The binder covers a patch of β-strands and adjoining loops on Gar1, an H/ACA RNA-protein complex protein from Candidatus Hadarchaeia. Aromatic and aliphatic side chains share this surface with arginines, an aspartate and exposed loop backbone. All structures and binding effects described here are computed estimates, and none has been checked by experiment.

Target sequence: MRIAAKILHLRPRGLVARADQAPKMGQSVLDRSGKRIGNVADIFGPVKAPYITIKPASEVKSELDKLIGTEVYVGEPHGKGKGGKPEKVSRMREH

Starting minibinder, 65 residues: MTDDEKFKVWITINDFLERIGEPEPPEEPDISDATLREIARRYIPQMERNGFLQSTLDFLRSLLQ

The binder's first helix lays Phe7 against target His9, Arg11 and Val16, and Ile11 against target Phe44 and Tyr51. Binder Lys8, Asp15 and Glu28 form salt bridges with target Asp42, Arg18 and Arg11, respectively. A binder loop carrying Gly51, Phe52 and Leu53 runs along target Ile43 to Val47. Each trial makes substitutions in the parent, the best binder design up to that point.

## Trial 1: Positions 11 and 52

Ile11Leu/Phe52Tyr is predicted to improve binding, and the variant becomes the parent. Binder Leu11 rests on target Phe44 and Tyr51 as isoleucine does, while binder Tyr52 keeps a ring against target Gly45 and Pro46. The unchanged contacts do not explain the gain, and neither substitution can be credited alone.

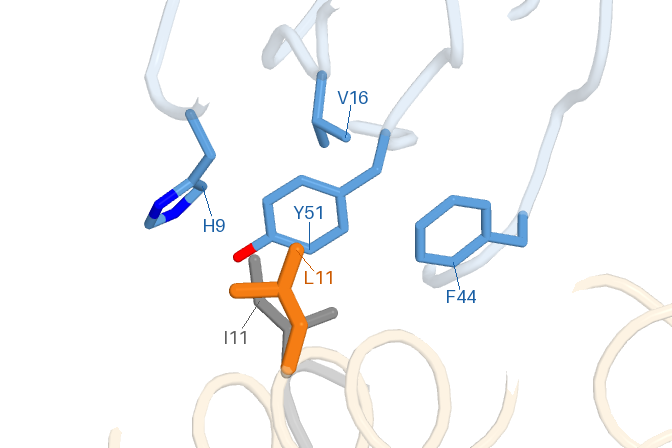
Ile11Leu, with the old side chain in gray, the new one in orange, and target His9, Val16, Phe44 and Tyr51 in blue. Each close-up shows one of several predicted models, with close polar atoms joined by dashes; a bond that most other predictions lack is treated as absent in the text.

## Trial 2: Position 8

Lys8Phe gives a far poorer predicted binder. The parent's lysine pairs with target Asp42 and lies against target Phe44, whereas the variant cannot be placed reliably on the target. Phenylalanine offers nonpolar surface but no charge, so the missing salt bridge is a likely cause.

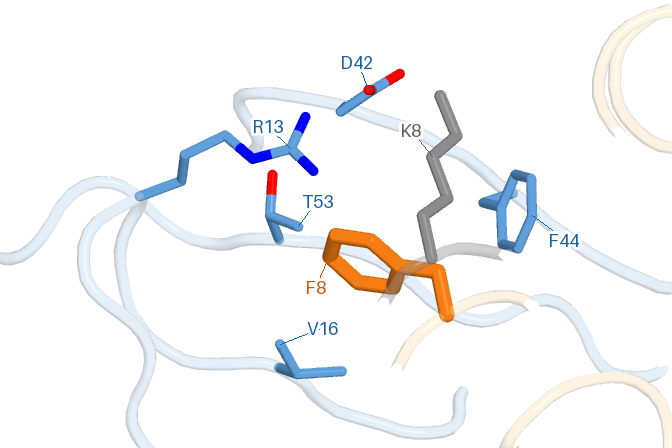
Lys8Phe near target Asp42 and Phe44.

## Trial 3: Positions 7 and 56

Phe7Tyr/Thr56Asn underperforms in silico. In the parent, Phe7 meets target His9, Arg11 and Val16, while Thr56, in the third helix, touches target Phe44 and hydrogen-bonds to the backbone of target Gly45. The variant's binding mode is uncertain. Either the added ring hydroxyl or the loss of threonine's compact shape could be responsible.

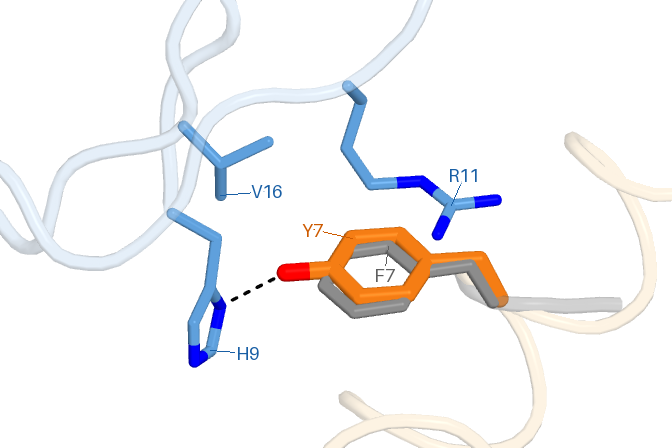
Phe7Tyr beside target His9, Arg11 and Val16.

## Trial 4: Positions 4 and 11

Asp4Glu/Leu11Ile is about level with the parent by the score and is not kept. Binder Asp4, early in the first helix, forms salt bridges with target Arg11 and Arg13; glutamate retains the former and still touches Arg13. Binder Ile11 covers target Phe44 and Tyr51 just as leucine does, suggesting that either aliphatic side chain suits this aromatic patch.

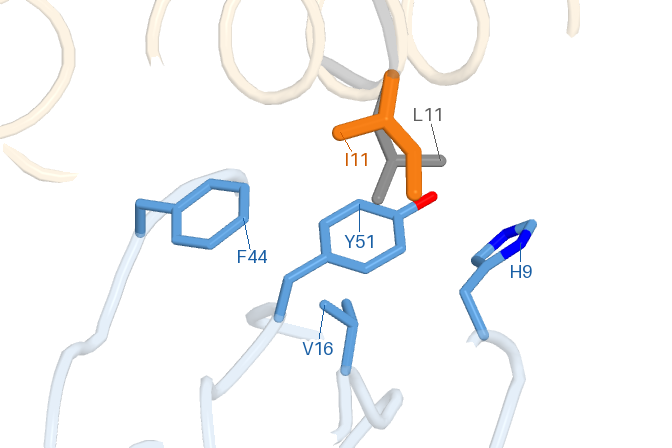
Leu11Ile next to target Phe44 and Tyr51.

## Trial 5: Position 27

Glu27Ser leaves predicted binding essentially unchanged, and the parent stays. Neither side chain makes a lasting contact with the target from this binder loop position, which may be why its charge matters little.

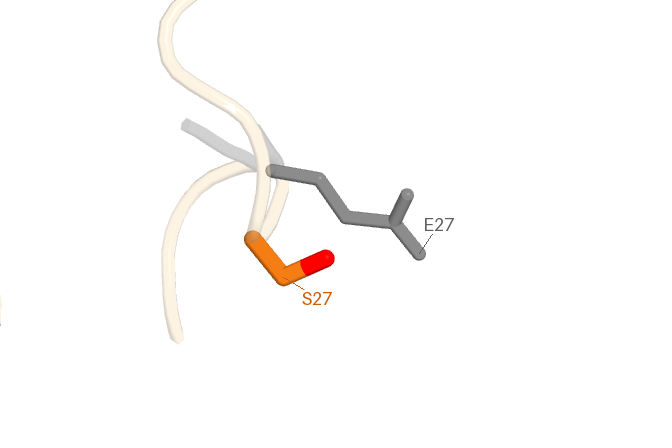
Glu27Ser, with no target residue near enough to draw.

## Trial 6: Position 52

Tyr52Gly is expected to reduce affinity sharply. It removes the binder ring that covers target Gly45 and Pro46, and no dependable model of the complex emerges. Glycine also frees the backbone, so it may loosen the loop that presents binder Gly51 and Leu53 for hydrogen bonding.

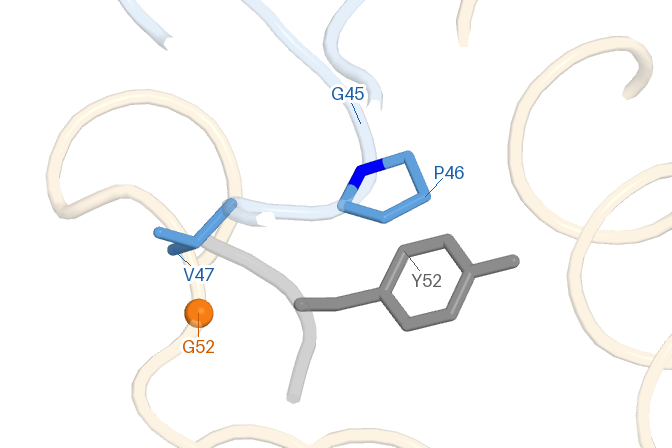
Tyr52Gly by target Gly45, Pro46 and Val47.

## Trial 7: Positions 7 and 28

Phe7Leu/Glu28Lys is inferior by the score. Binder Leu7 only grazes target Arg11 and Val16 and lacks the ring's contact with target His9. Reversing the charge at binder position 28 removes the salt bridge to target Arg11, and binder Asp4 stops resting against target Arg13. Thinner packing and the lost charge pair may both contribute.

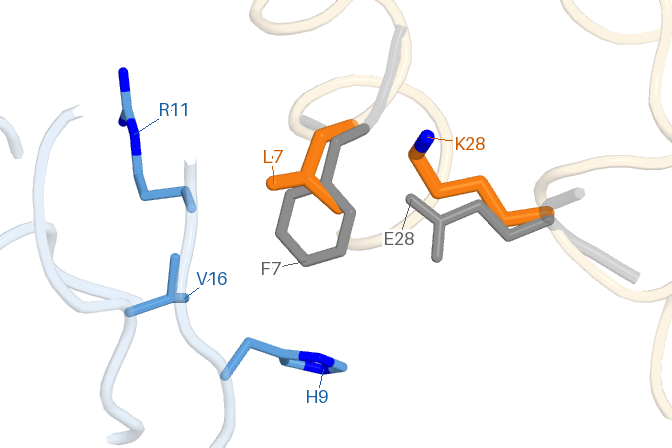
Phe7Leu/Glu28Lys with target His9, Arg11 and Val16.

## Trial 8: Positions 4 and 15

Asp4Trp/Asp15Met is predicted to impair binding. Binder Trp4 spreads over target Arg11, Arg13, Val16 and Thr53, and binder Met15 lies against target Arg18, Pro46 and Tyr51. Gone are the aspartates' salt bridges to those arginines and the hydrogen bond from binder Asp15 to target Tyr51. The added nonpolar contact apparently fails to repay these losses, though the cost cannot be assigned to one position.

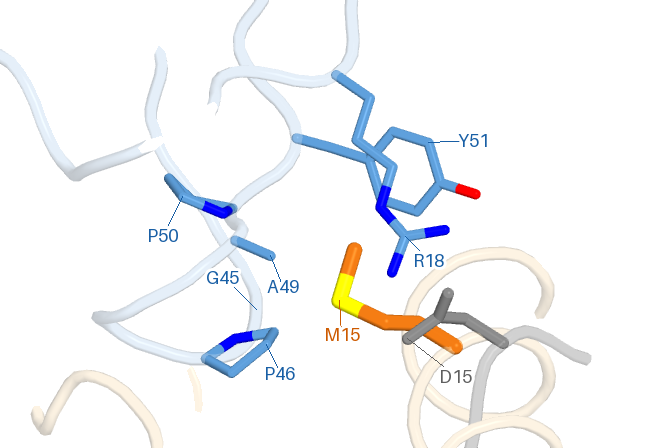
Asp15Met among target Arg18, Pro46 and Tyr51.

## Trial 9: Position 53

With Leu53Ala, the design is a poorer predicted binder. The parent's leucine nestles against target Ile43, Phe44, Gly45 and Val47, and its backbone hydrogen-bonds to that of Gly45. The variant's placement is uncertain. Alanine could in principle make the same backbone bond, which points to lost side-chain packing as the cause.

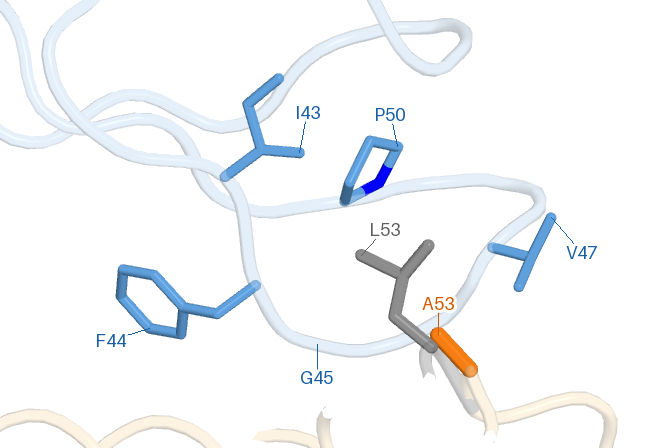
Leu53Ala alongside target Ile43, Phe44, Gly45 and Val47.

## Trial 10: Positions 7 and 28

Phe7Ile/Glu28Arg underperforms the parent in silico. Binder Ile7 reaches target Arg11 but not His9 or Val16, and binder Arg28 finds no steady partner to replace glutamate's salt bridge. Packing between binder Asp4 and target Arg13 is lost again. As in trial 7, the effect of removing the ring cannot be separated from that of reversing the charge.

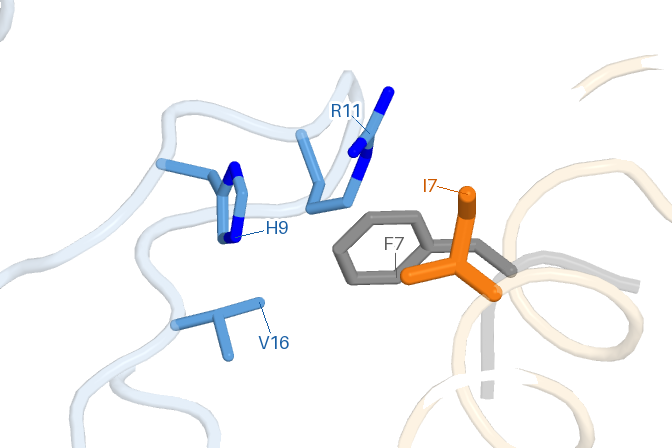
Phe7Ile near target His9, Arg11 and Val16.

## Trial 11: Positions 8 and 11

Lys8Glu/Leu11Arg is far inferior by the score. The variant has no trustworthy bound model, but the parent's geometry suggests two problems. Binder Glu8 would face target Asp42 with a like charge in place of a salt bridge, and the new arginine would bring a charged group to where leucine covers target Phe44 and Tyr51.

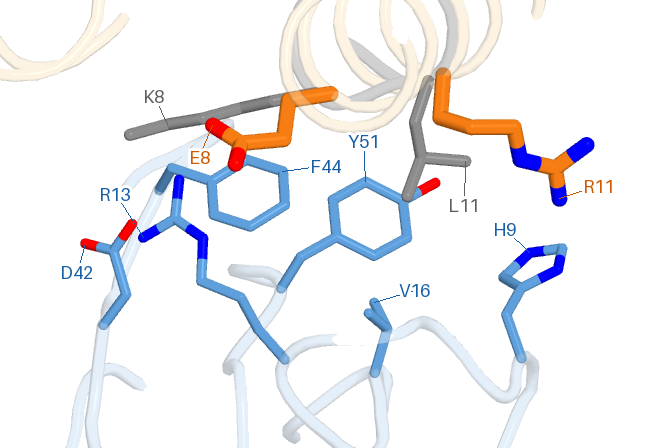
Lys8Glu/Leu11Arg laid onto the parent's pose, with target Asp42, Phe44 and Tyr51.

## Trial 12: Positions 4 and 9

Asp4Ala/Val9Ala is expected to enhance affinity, and both substitutions pass into the new parent. Binder Ala4 still touches target Arg13 but gives up aspartate's salt bridges, so these appear dispensable. Binder position 9 has no persistent target contact before or after. The contacts do not explain the gain, though alanine's strong helix preference could help at either position.

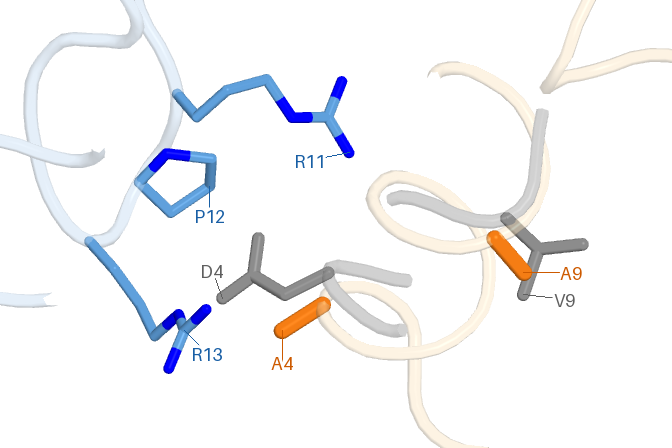
Asp4Ala/Val9Ala with target Arg11, Pro12 and Arg13.

## Trial 13: Position 7

Phe7Arg is predicted to impair binding severely. The new arginine hydrogen-bonds to target His9, but it loses the ring's packing against His9 and Val16 and sets a positive charge against target Arg11. Binder Asp15 also loses its hydrogen bond to target Tyr51. Repulsion and lost packing probably outweigh the new bond, and this single substitution shows that position 7 matters in its own right.

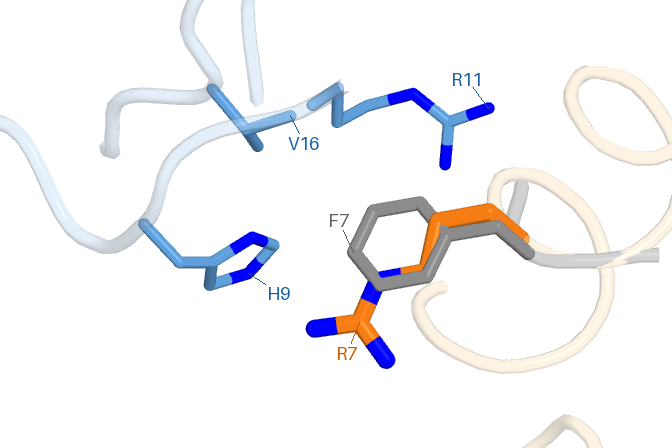
Phe7Arg beside target His9, Arg11 and Val16.

## Trial 14: Positions 11 and 15

Leu11Pro/Asp15Glu yields a much poorer predicted binder. Its position on the target is unresolved. Proline probably distorts the first helix while removing leucine's contact with target Phe44 and Tyr51. Glutamate keeps the charge of binder Asp15 but may be too long for the same bonds to target Arg18 and Tyr51; its own effect is unknown.

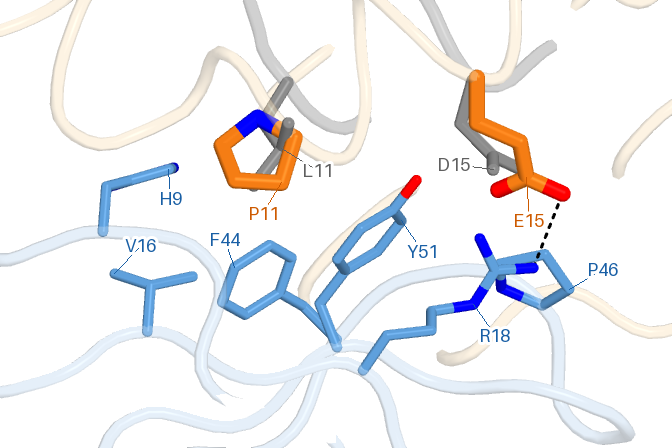
Leu11Pro/Asp15Glu near target Arg18, Phe44, Pro46 and Tyr51.

## Trial 15: Positions 19 and 53

Arg19Ser/Leu53Ser is expected to reduce affinity. Binder Arg19, in the first helix, only brushes target Pro46, and serine there makes no lasting contact. Binder Ser53 keeps the backbone bond to target Gly45 but loses leucine's packing against target Ile43, Phe44 and Val47, while binder Thr56 no longer rests on Phe44. Together with Leu53Ala, this suggests that position 53 needs nonpolar bulk, although Arg19Ser may contribute.

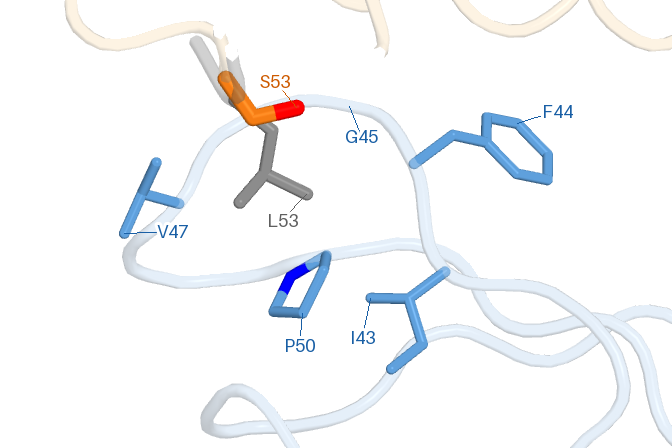
Leu53Ser by target Ile43, Phe44, Gly45 and Val47.

## Trial 16: Positions 11 and 55

Leu11Tyr/Ser55Phe underperforms by a wide margin in silico. Binder Tyr11 retains contact with target Phe44 and Tyr51, reaches target Val16 and His9, and hydrogen-bonds to the latter. Binder Phe7 trades target His9 for Phe44 and Thr53, and binder Leu53 gains packing against target Gly45. In the binder's third helix, Phe55 loses serine's faint touch on target Ile43. These contacts do not readily explain so large a drop, although the bulkier tyrosine may crowd binder Phe7.

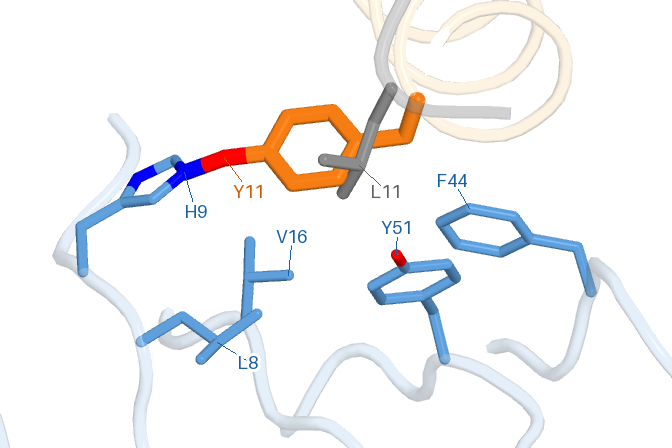
Leu11Tyr among target His9, Val16, Phe44 and Tyr51.

## Trial 17: Position 29

Pro29Glu makes a better predicted binder and is kept. Neither residue at this binder loop position holds a steady target contact. The only new interface feature, binder Arg19 approaching the like-charged target Arg18, does not account for the gain. Altered loop flexibility or long-range attraction to the target's arginines is possible, but both are conjecture.

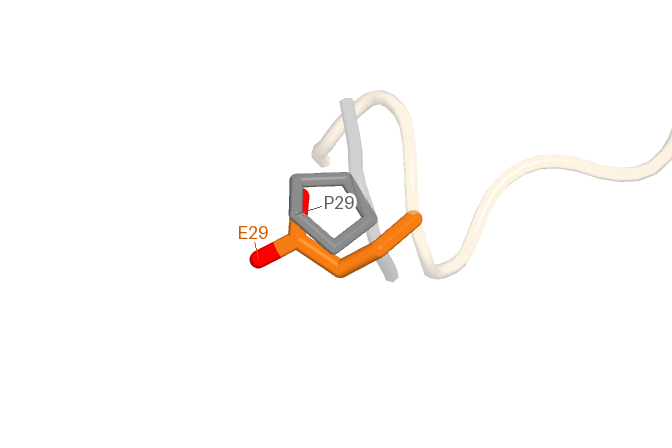
Pro29Glu, with no target residue close enough to show.

## The resulting design

The best design overall carries Asp4Ala/Val9Ala/Ile11Leu/Pro29Glu/Phe52Tyr. It is far superior to the starting design by the score, and its interface is modeled with confidence.

Final sequence: MTDAEKFKAWLTINDFLERIGEPEPPEEEDISDATLREIARRYIPQMERNGYLQSTLDFLRSLLQ

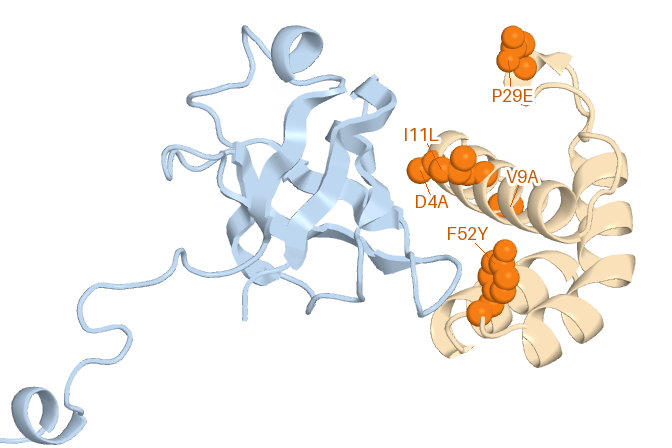
The final complex, with the target in pale blue, the binder in pale orange, and side chains that differ from the start as orange spheres.

## What this surface asks of a binder

Along the binder's first helix, the predictions favor phenylalanine at position 7 against target Arg11 and Val16, lysine at 8 to pair with target Asp42, and leucine or isoleucine at 11 over target Phe44 and Tyr51. They also support keeping binder Asp15 for target Arg18 and Tyr51, and binder Glu28 for target Arg11, although that evidence comes only from paired substitutions.

Along target Ile43 to Val47, the favored binder has an aromatic ring at position 52 and leucine's nonpolar bulk at 53. Hydrogen bonds from binder Gly51, Leu53 and Thr56 to the target backbone complete this part of the modeled interface. Binder positions 4, 9, 27 and 29 leave room for change, with the alanine pair at 4 and 9 and glutamate at 29 preferred.

The predictions argue against shrinking binder residues 52 or 53, giving up Lys8, or placing a positive charge next to target Arg11. Proline, arginine and tyrosine at binder position 11 are also suspect, each appearing in a paired variant that fares far worse. Extra contacts alone do not ensure better predicted binding: the favored designs keep well-fitted nonpolar side chains together with the charge pairs around them.